# Design review: a minibinder against a DUF4439 protein

The target is a DUF4439 domain-containing protein from Pseudonocardiaceae.

Target sequence: MRSSTTPEPSNARVNADAVEAVQRALAVEHAAEWSYGVASAFVSNGKGLVGEGMDAHRSVRNSTEQMLRDSGATPVPPQPAYRVPKPVTDAASAAALLVIAESDAAAAWRAVLEHSDDPDLRRFAVEALTSAAVLATRWRVVSGQVPHTVAFPGQSG

Starting binder, 88 residues: MIDEEEISLDRFVDLVILIAAYLMEPDDQDPASLRSRAKEFFEGFPPEELGIAAKVFARVAKFMGLPALDSEEEVEEIVEEVKERRRR

Backbone model:
Amino acid sequence: MRSSTTPEPSNARVNADAVEAVQRALAVEHAAEWSYGVASAFVSNGKGLVGEGMDAHRSVRNSTEQMLRDSGATPVPPQPAYRVPKPVTDAASAAALLVIAESDAAAAWRAVLEHSDDPDLRRFAVEALTSAAVLATRWRVVSGQVPHTVAFPGQSG
Amino acid sequence: MIDEEEISLDRFVDLVILIAAYLMEPDDQDPASLRSRAKEFFEGFPPEELGIAAKVFARVAKFMGLPALDSEEEVEEIVEEVKERRRR
Repeated sequence: MRSSTTPEPSNARVNADAVEAVQRALAVEHAAEWSYGVASAFVSNGKGLVGEGMDAHRSVRNSTEQMLRDSGATPVPPQPAYRVPKPVTDAASAAALLVIAESDAAAAWRAVLEHSDDPDLRRFAVEALTSAAVLATRWRVVSGQVPHTVAFPGQSG
Repeated sequence: MIDEEEISLDRFVDLVILIAAYLMEPDDQDPASLRSRAKEFFEGFPPEELGIAAKVFARVAKFMGLPALDSEEEVEEIVEEVKERRRR
């Protein structure tokens, strides 16, 4: 059985300073789940990765909604649909959509880190950011946008 | 676990991307080959960043489903081998 990439639920507190950032991250998570739904129609060979990404974002969304409710905030709902930057017509364009969705998620959780001093929320945000950045990189490979292994002094890629 | 006082958020994100790209190479997922690749990664890595790089590496390997490398202890053992080799 594969190891899960899903961040674990947290007892994180969302104070007033962080609420706006966490709500924005939730909105981005909703868009990511929608984007995976669109992409799933086009990515047959990557079914495992699509499933992993869908599960990760569902778990992050569930935990984020619970943190907001526990703090007394009302979680923002998903929109009924979203605009895509370019038409999704094949596996490559589906992967490109998911790169955007994961990059947006990483940025949103980075913003949470910039607005929270709560250790549990920060740990959750680091896990969500890491998952999104890894998934973005994996989808870049699928889309043909792979950054090559970067050479360091004394190393070649 | 990972402490923002040790590195900037920008560097953390860069490390995650770099490590994920390094571990995405297609050929070989067997444990010995993965361990050898990890050693090569750390041998080219700046000495002052080896500790935090090991922590990020193990985290990324876990998210990628690479259990041979998803333990901080196993990755730290590799880093110690690199440090020992550099002292020779």

All structures and outcomes here are computed predictions, and none has been tested by experiment.

## 1. R11->I and F45->M

The starting binder is the first baseline. Its R11, in helix 1, has no consistent target contact, while loop residue F45 grazes target F152. With both replaced, predicted affinity falls. The model cannot place the candidate reliably, and neither replacement can be singled out.

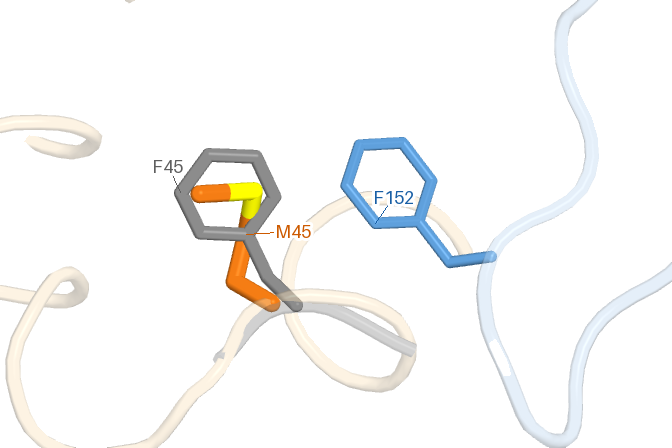
F45->M near target F152, with the candidate laid onto the baseline's pose, the old side chain gray, the new one orange and the target blue. Throughout, dashed lines are the polar contacts of just the one model drawn; the text goes by what most predictions agree on, which may be fewer bonds.

## 2. R11->V

Binder R11, which has no regular partner on the target, now changes alone. The replacement is predicted to impair binding, and no dependable pose emerges. Contacts do not explain this; the arginine may support the binder's own fold, since valine suits a helix less well.

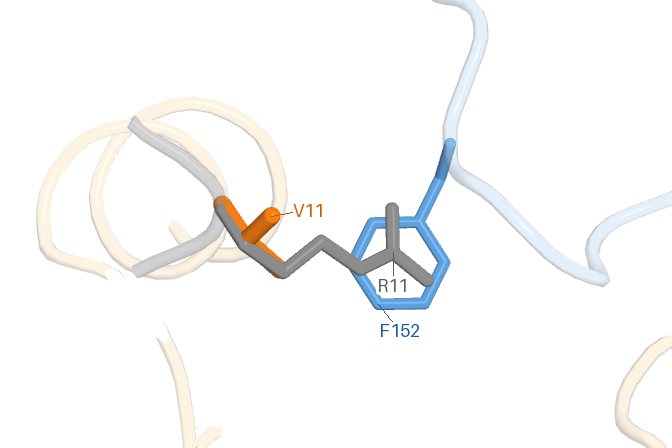
R11->V, shown with target F152.

## 3. L9->F and A21->Y

Two helix 1 residues become aromatic: L9, which rests against target R110 and L113, and A21, which brushes target T137 and P147. By the model, this candidate is less likely to bind. Its placement is uncertain, but either ring may need more room than the site offers.

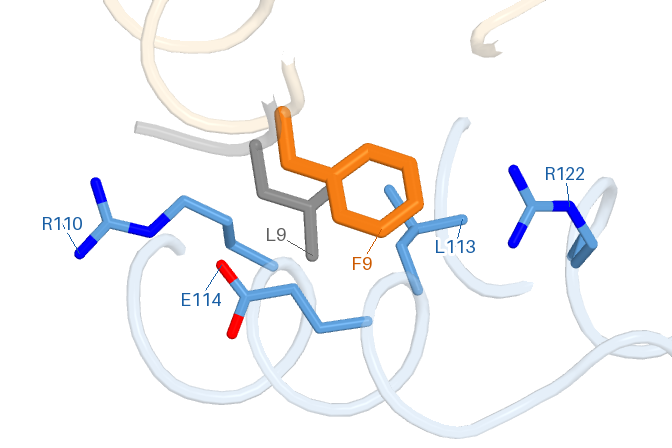
L9->F among target R110, L113, E114 and R122.

## 4. E25->D and R59->D

Binder E25, in helix 1, just reaches target T149, and R59, in helix 3, lies against target T130. Predicted affinity is lower with aspartate at both, and the pose is unresolved. The charge reversal at 59 could repel nearby target E127, though this pair does not isolate it.

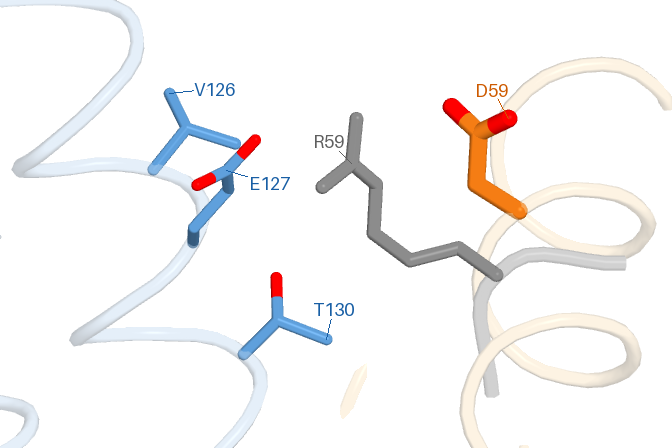
R59->D with target V126, E127 and T130.

## 5. L9->E and G44->E

Glutamate replaces binder L9, which contacts target R110 and L113, and helix 2 residue G44, which skims target F152. Predicted affinity falls sharply, leaving no trustworthy pose. A charge may be a poor substitute for leucine's nonpolar contact, even near an arginine, or position 44 may lack space for a side chain.

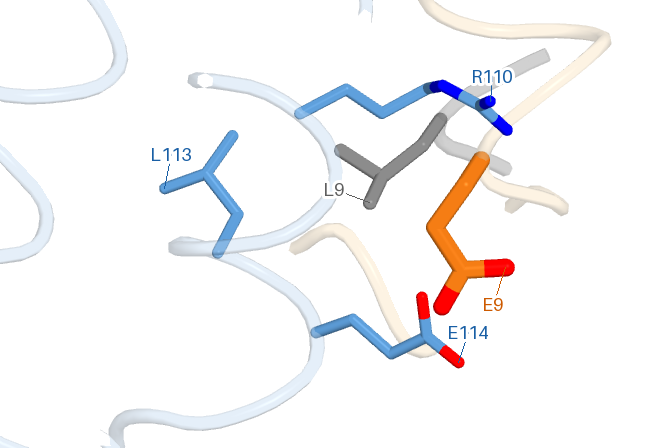
L9->E beside target R110, L113 and E114.

## 6. F41->Y and M64->Y

In the binder's helix 2, F41 has no lasting target contact; in helix 3, M64 leans on target V134. The two tyrosines are predicted to destabilize the complex severely. Without a credible pose the cause is conjecture: a rigid ring may not fit where flexible methionine does, or the added hydroxyl at 41 may disturb the fold.

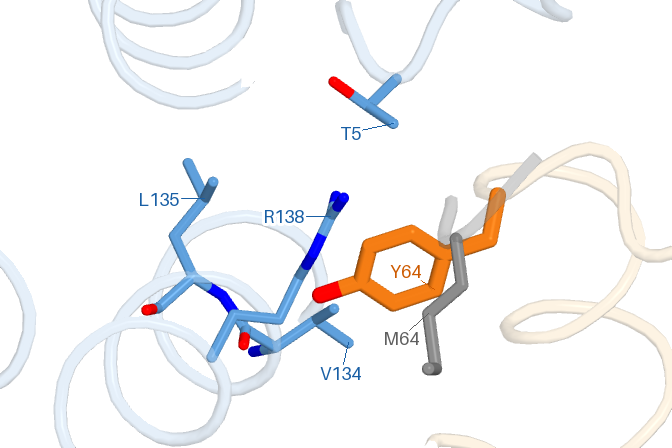
M64->Y, laid onto the baseline's pose, with target V134, L135 and R138.

## 7. V16->Q and G44->W

Binder V16, in helix 1, sits against target T130 and A133, while G44 makes only glancing contact with target F152. The model finds the candidate far less likely to bind and settles on no clear arrangement. Glutamine could bury an unpaired amide in a snug site, and tryptophan adds considerable bulk; either might account for the loss.

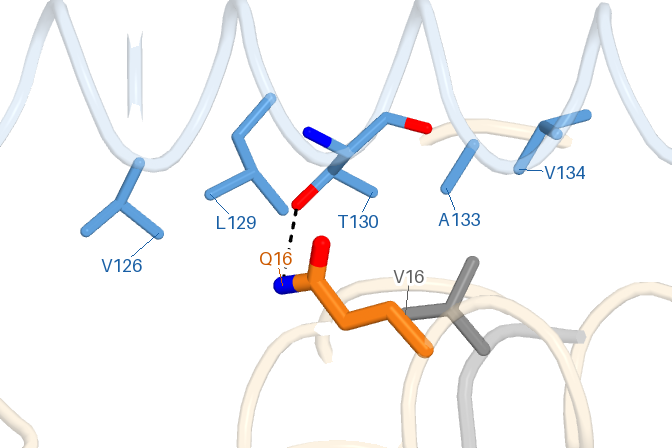
V16->Q among target V126, L129, T130, A133 and V134.

## 8. E4->N and E25->D

Binder loop residue E4 forms a salt bridge with target R122, and E25 lightly meets target T149. Predicted affinity is essentially unchanged, so the baseline stays. N4 only grazes R122, D25 has no regular contact, and binder V60 loses its contact with target V134. The E4 salt bridge appears dispensable, and tolerance of E25->D here points toward R59->D as the liability in candidate 4.

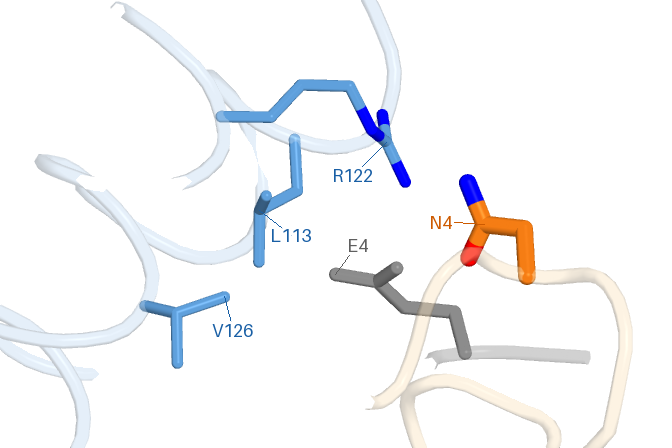
E4->N with target L113, R122 and V126.

## 9. E4->D and V13->I

This candidate shortens binder E4, the partner of target R122, and enlarges V13, which meets target L129 from helix 1. Predicted affinity rises, and both replacements enter the baseline. D4 has no persistent target contact, whereas I13 keeps L129 and also reaches target R110. The extra carbon plausibly fills space beside the arginine's nonpolar stem, although V13->I is not tested alone.

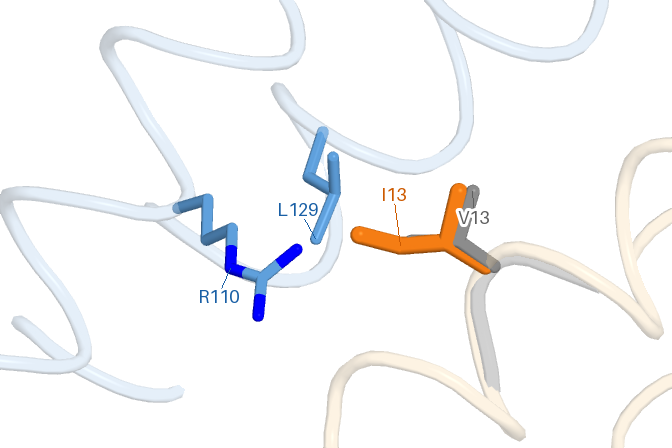
V13->I with target R110 and L129.

## 10. A20->K

In the new baseline, helix 1 residue A20 nestles against target V134 and T137. Lysine here is predicted to impair binding greatly, and the binder has no well-defined position. This single replacement suggests a tight site that accommodates a methyl group but not a long, charged chain.

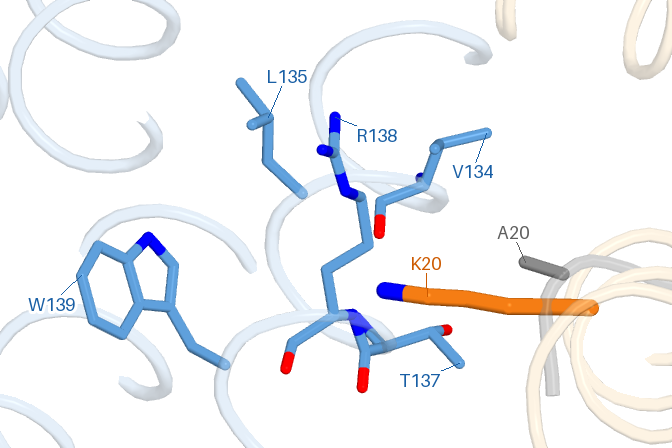
A20->K, laid onto the baseline's pose, near target V134, T137 and R138.

## 11. A21->Q and V60->I

Binder A21 has marginal contact with target T137, and V60, in helix 3, rests on target V134. With both enlarged, predicted affinity is much lower. There is no reliable pose to interpret. Crowding at 21 would agree with candidate 3, but each of those candidates carries a second replacement.

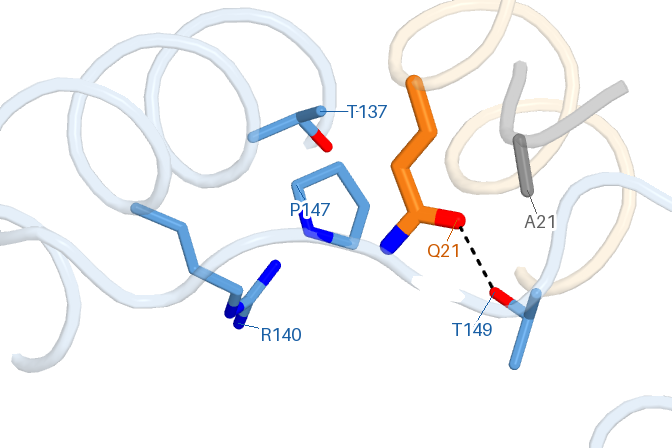
A21->Q with target T137, R140, P147 and T149.

## 12. L9->W and D10->W

Tryptophan replaces two neighbors in helix 1: L9, lying against target R110 and L113, and D10, salt-bridged to R110. The pair is predicted to destabilize the complex. W9 retains both contacts and adds target V126, while W10 touches R110 without the salt bridge. The binder shifts, separating its F12 from V126 and its A20 and M64 from target V134. Local bulk seems to cost both a charge pair and the fit elsewhere.

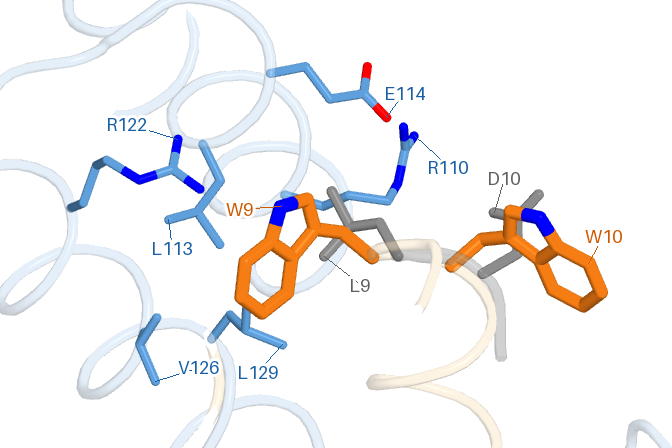
L9->W and D10->W near target R110, L113 and V126, with the old binder laid onto the new pose.

## 13. V16->D and F63->N

Binder V16 contacts target T130 and A133, and F63, in helix 3, covers target T130 and S131. When both become polar, predicted affinity falls steeply and the model offers no convincing placement. Burying a charge at 16 is a plausible cause, echoing candidate 7, but asparagine may contribute.

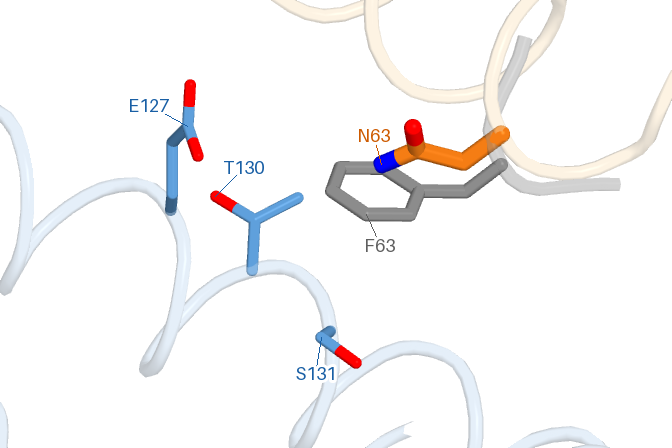
F63->N, laid onto the baseline's pose, with target E127, T130 and S131.

## 14. V60->I and F63->I

Isoleucine replaces binder V60, beside target V134, and F63, over target T130 and S131. The candidate is about as likely to bind as the baseline, by the model, and is not kept. In a shifted pose, I60 holds V134, I63 only brushes T130 and V134, and binder R59 leaves T130. Since I60 is tolerated here, A21->Q becomes the likelier problem in candidate 11.

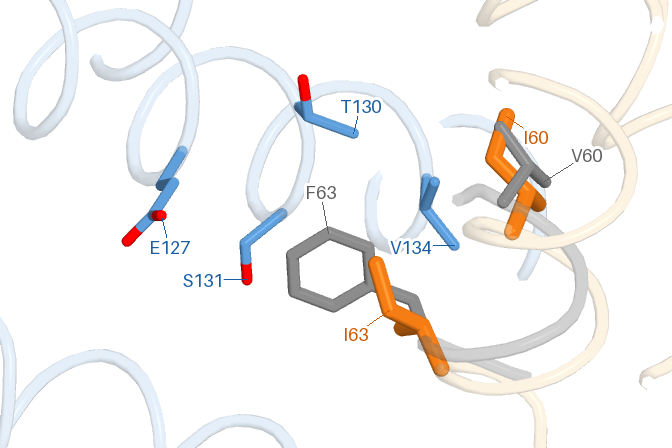
V60->I and F63->I with target E127, T130, S131 and V134.

## 15. F63->L

Binder F63, whose ring meets target T130 and S131, changes alone. Leucine is predicted to improve binding and joins the baseline. L63 keeps only T130, and binder R59 loses its own contact there, so the contacts do not explain the gain. Leucine may simply fit with less strain, and it suits a helix better than the isoleucine of candidate 14.

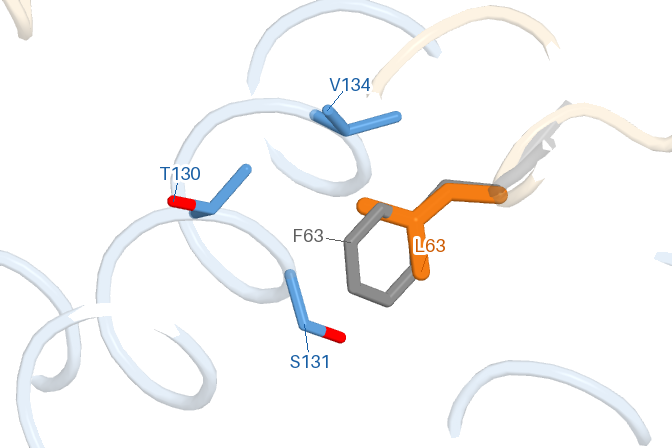
F63->L near target T130, S131 and V134, with the old binder laid onto the new pose.

## 16. M24->D and R86->K

Helix 1 residue M24 lies along target R138 and V141; R86, in helix 4, has no sustained target contact. Predicted affinity holds roughly level, and neither replacement is retained. D24 trades methionine's contacts for a backbone hydrogen bond with target H148, binder R59 regains target T130, and K86 remains unengaged. The gains and losses may cancel.

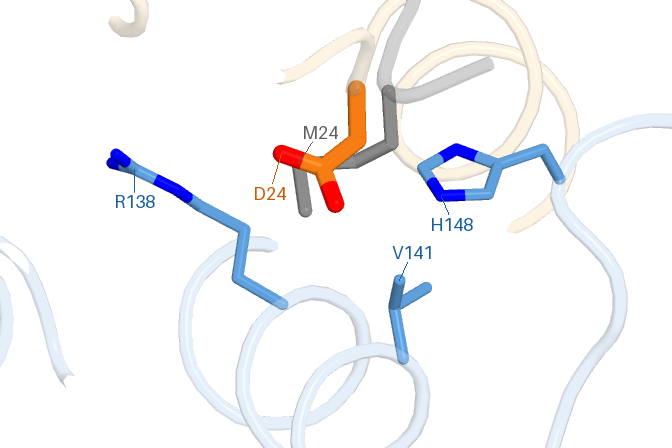
M24->D with target R138, V141 and H148.

## 17. E43->K

This replacement reverses the charge of binder E43, a helix 2 residue without a stable target partner. It is predicted to leave binding much the same, and the baseline stands. K43 finds no partner either, suggesting that charge here matters little to the interface.

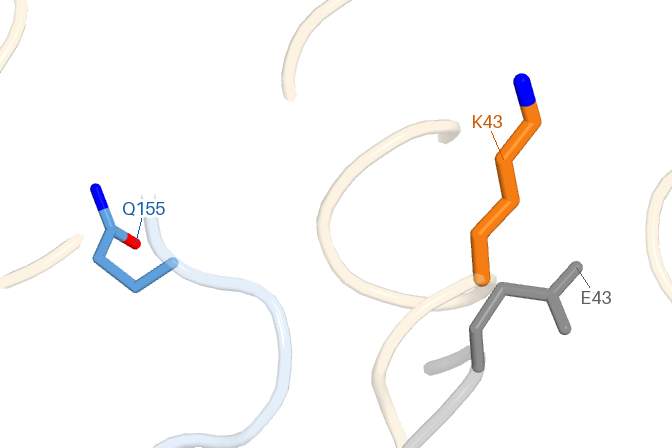
E43->K, shown with target Q155.

## 18. M24->E and L63->H

Binder M24 contacts target R138 and V141, and L63 contacts target T130. Together, the replacements are predicted to stabilize the complex, and both are kept. E24 preserves methionine's contacts and adds a salt bridge to R138, apparently having the reach that aspartate lacks. H63 hydrogen-bonds to target E127 and fits against E127, T130 and S131. Binder R59 also returns to T130, and M64 gains R138. Both new residues seem to combine close packing with a polar partner, but their contributions cannot be separated.

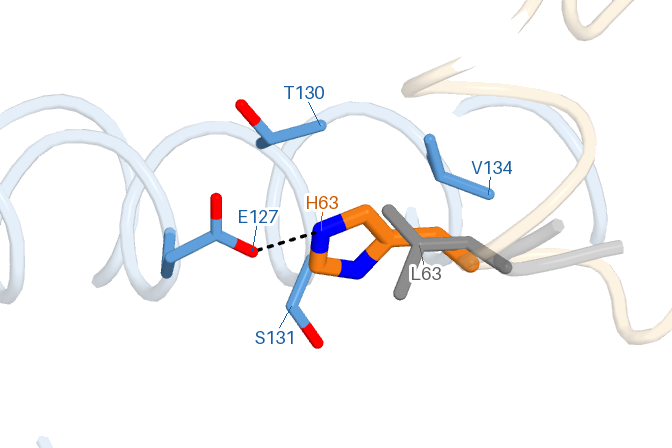
L63->H among target E127, T130, S131 and V134.

## The resulting design

Candidate 18 is the best overall, with far higher predicted affinity than the start and a confidently modelled interface. It carries E4->D, V13->I, M24->E and F63->H, the last by way of leucine.

Final sequence: MIDDEEISLDRFIDLVILIAAYLEEPDDQDPASLRSRAKEFFEGFPPEELGIAAKVFARVAKHMGLPALDSEEEVEEIVEEVKERRRR

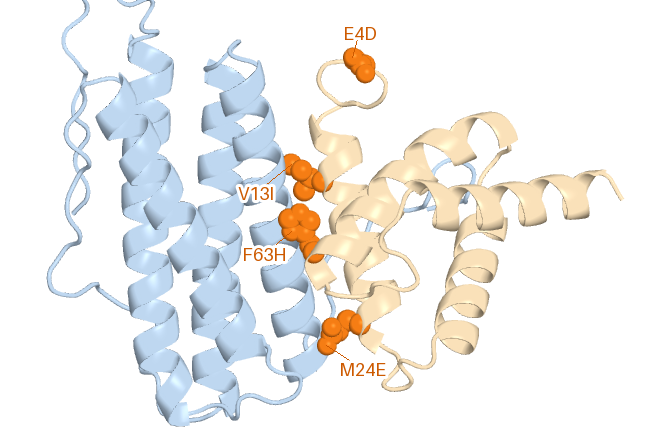
The final complex, with the target pale blue, the binder pale orange and side chains that differ from the start as orange spheres.

## What this target wants from a binder

The predictions favor a closely fitted, mostly nonpolar face on binder helices 1 and 3. In helix 1, L9 meets target R110 and L113, F12 meets V126, I13 meets R110 and L129, and V16 meets T130 and A133. Medium aliphatic side chains appear to suit 9, 13 and 16, while position 20 favors a small one against target V134 and T137. In helix 3, V60 and M64 supply nonpolar contact with V134. Binder D14, L18 and F45 meet the target's loop at V150, F152 and P153, respectively.

Around this face, the model favors complementary charges: binder D3 with target R122, D10 with R110, E24 with R138, D27 with K47 and R59 with E127. None of these pairs is tested in isolation. Position 24 appears best served by an acid long enough to pack as well as pair. At 63, leucine is preferred to phenylalanine, and histidine, alongside E24, gives the best predicted result while reaching target E127.

The clearest things to avoid, from single replacements, are lysine at binder position 20 and valine at 11. Paired replacements argue more tentatively against polar residues at 16, aromatic or acidic ones at 9, an acid at 59, and added bulk at 10, 21, 44 or 64. Overall, the predictions favor modest adjustments that preserve the nonpolar fit and add polar partners at its edges.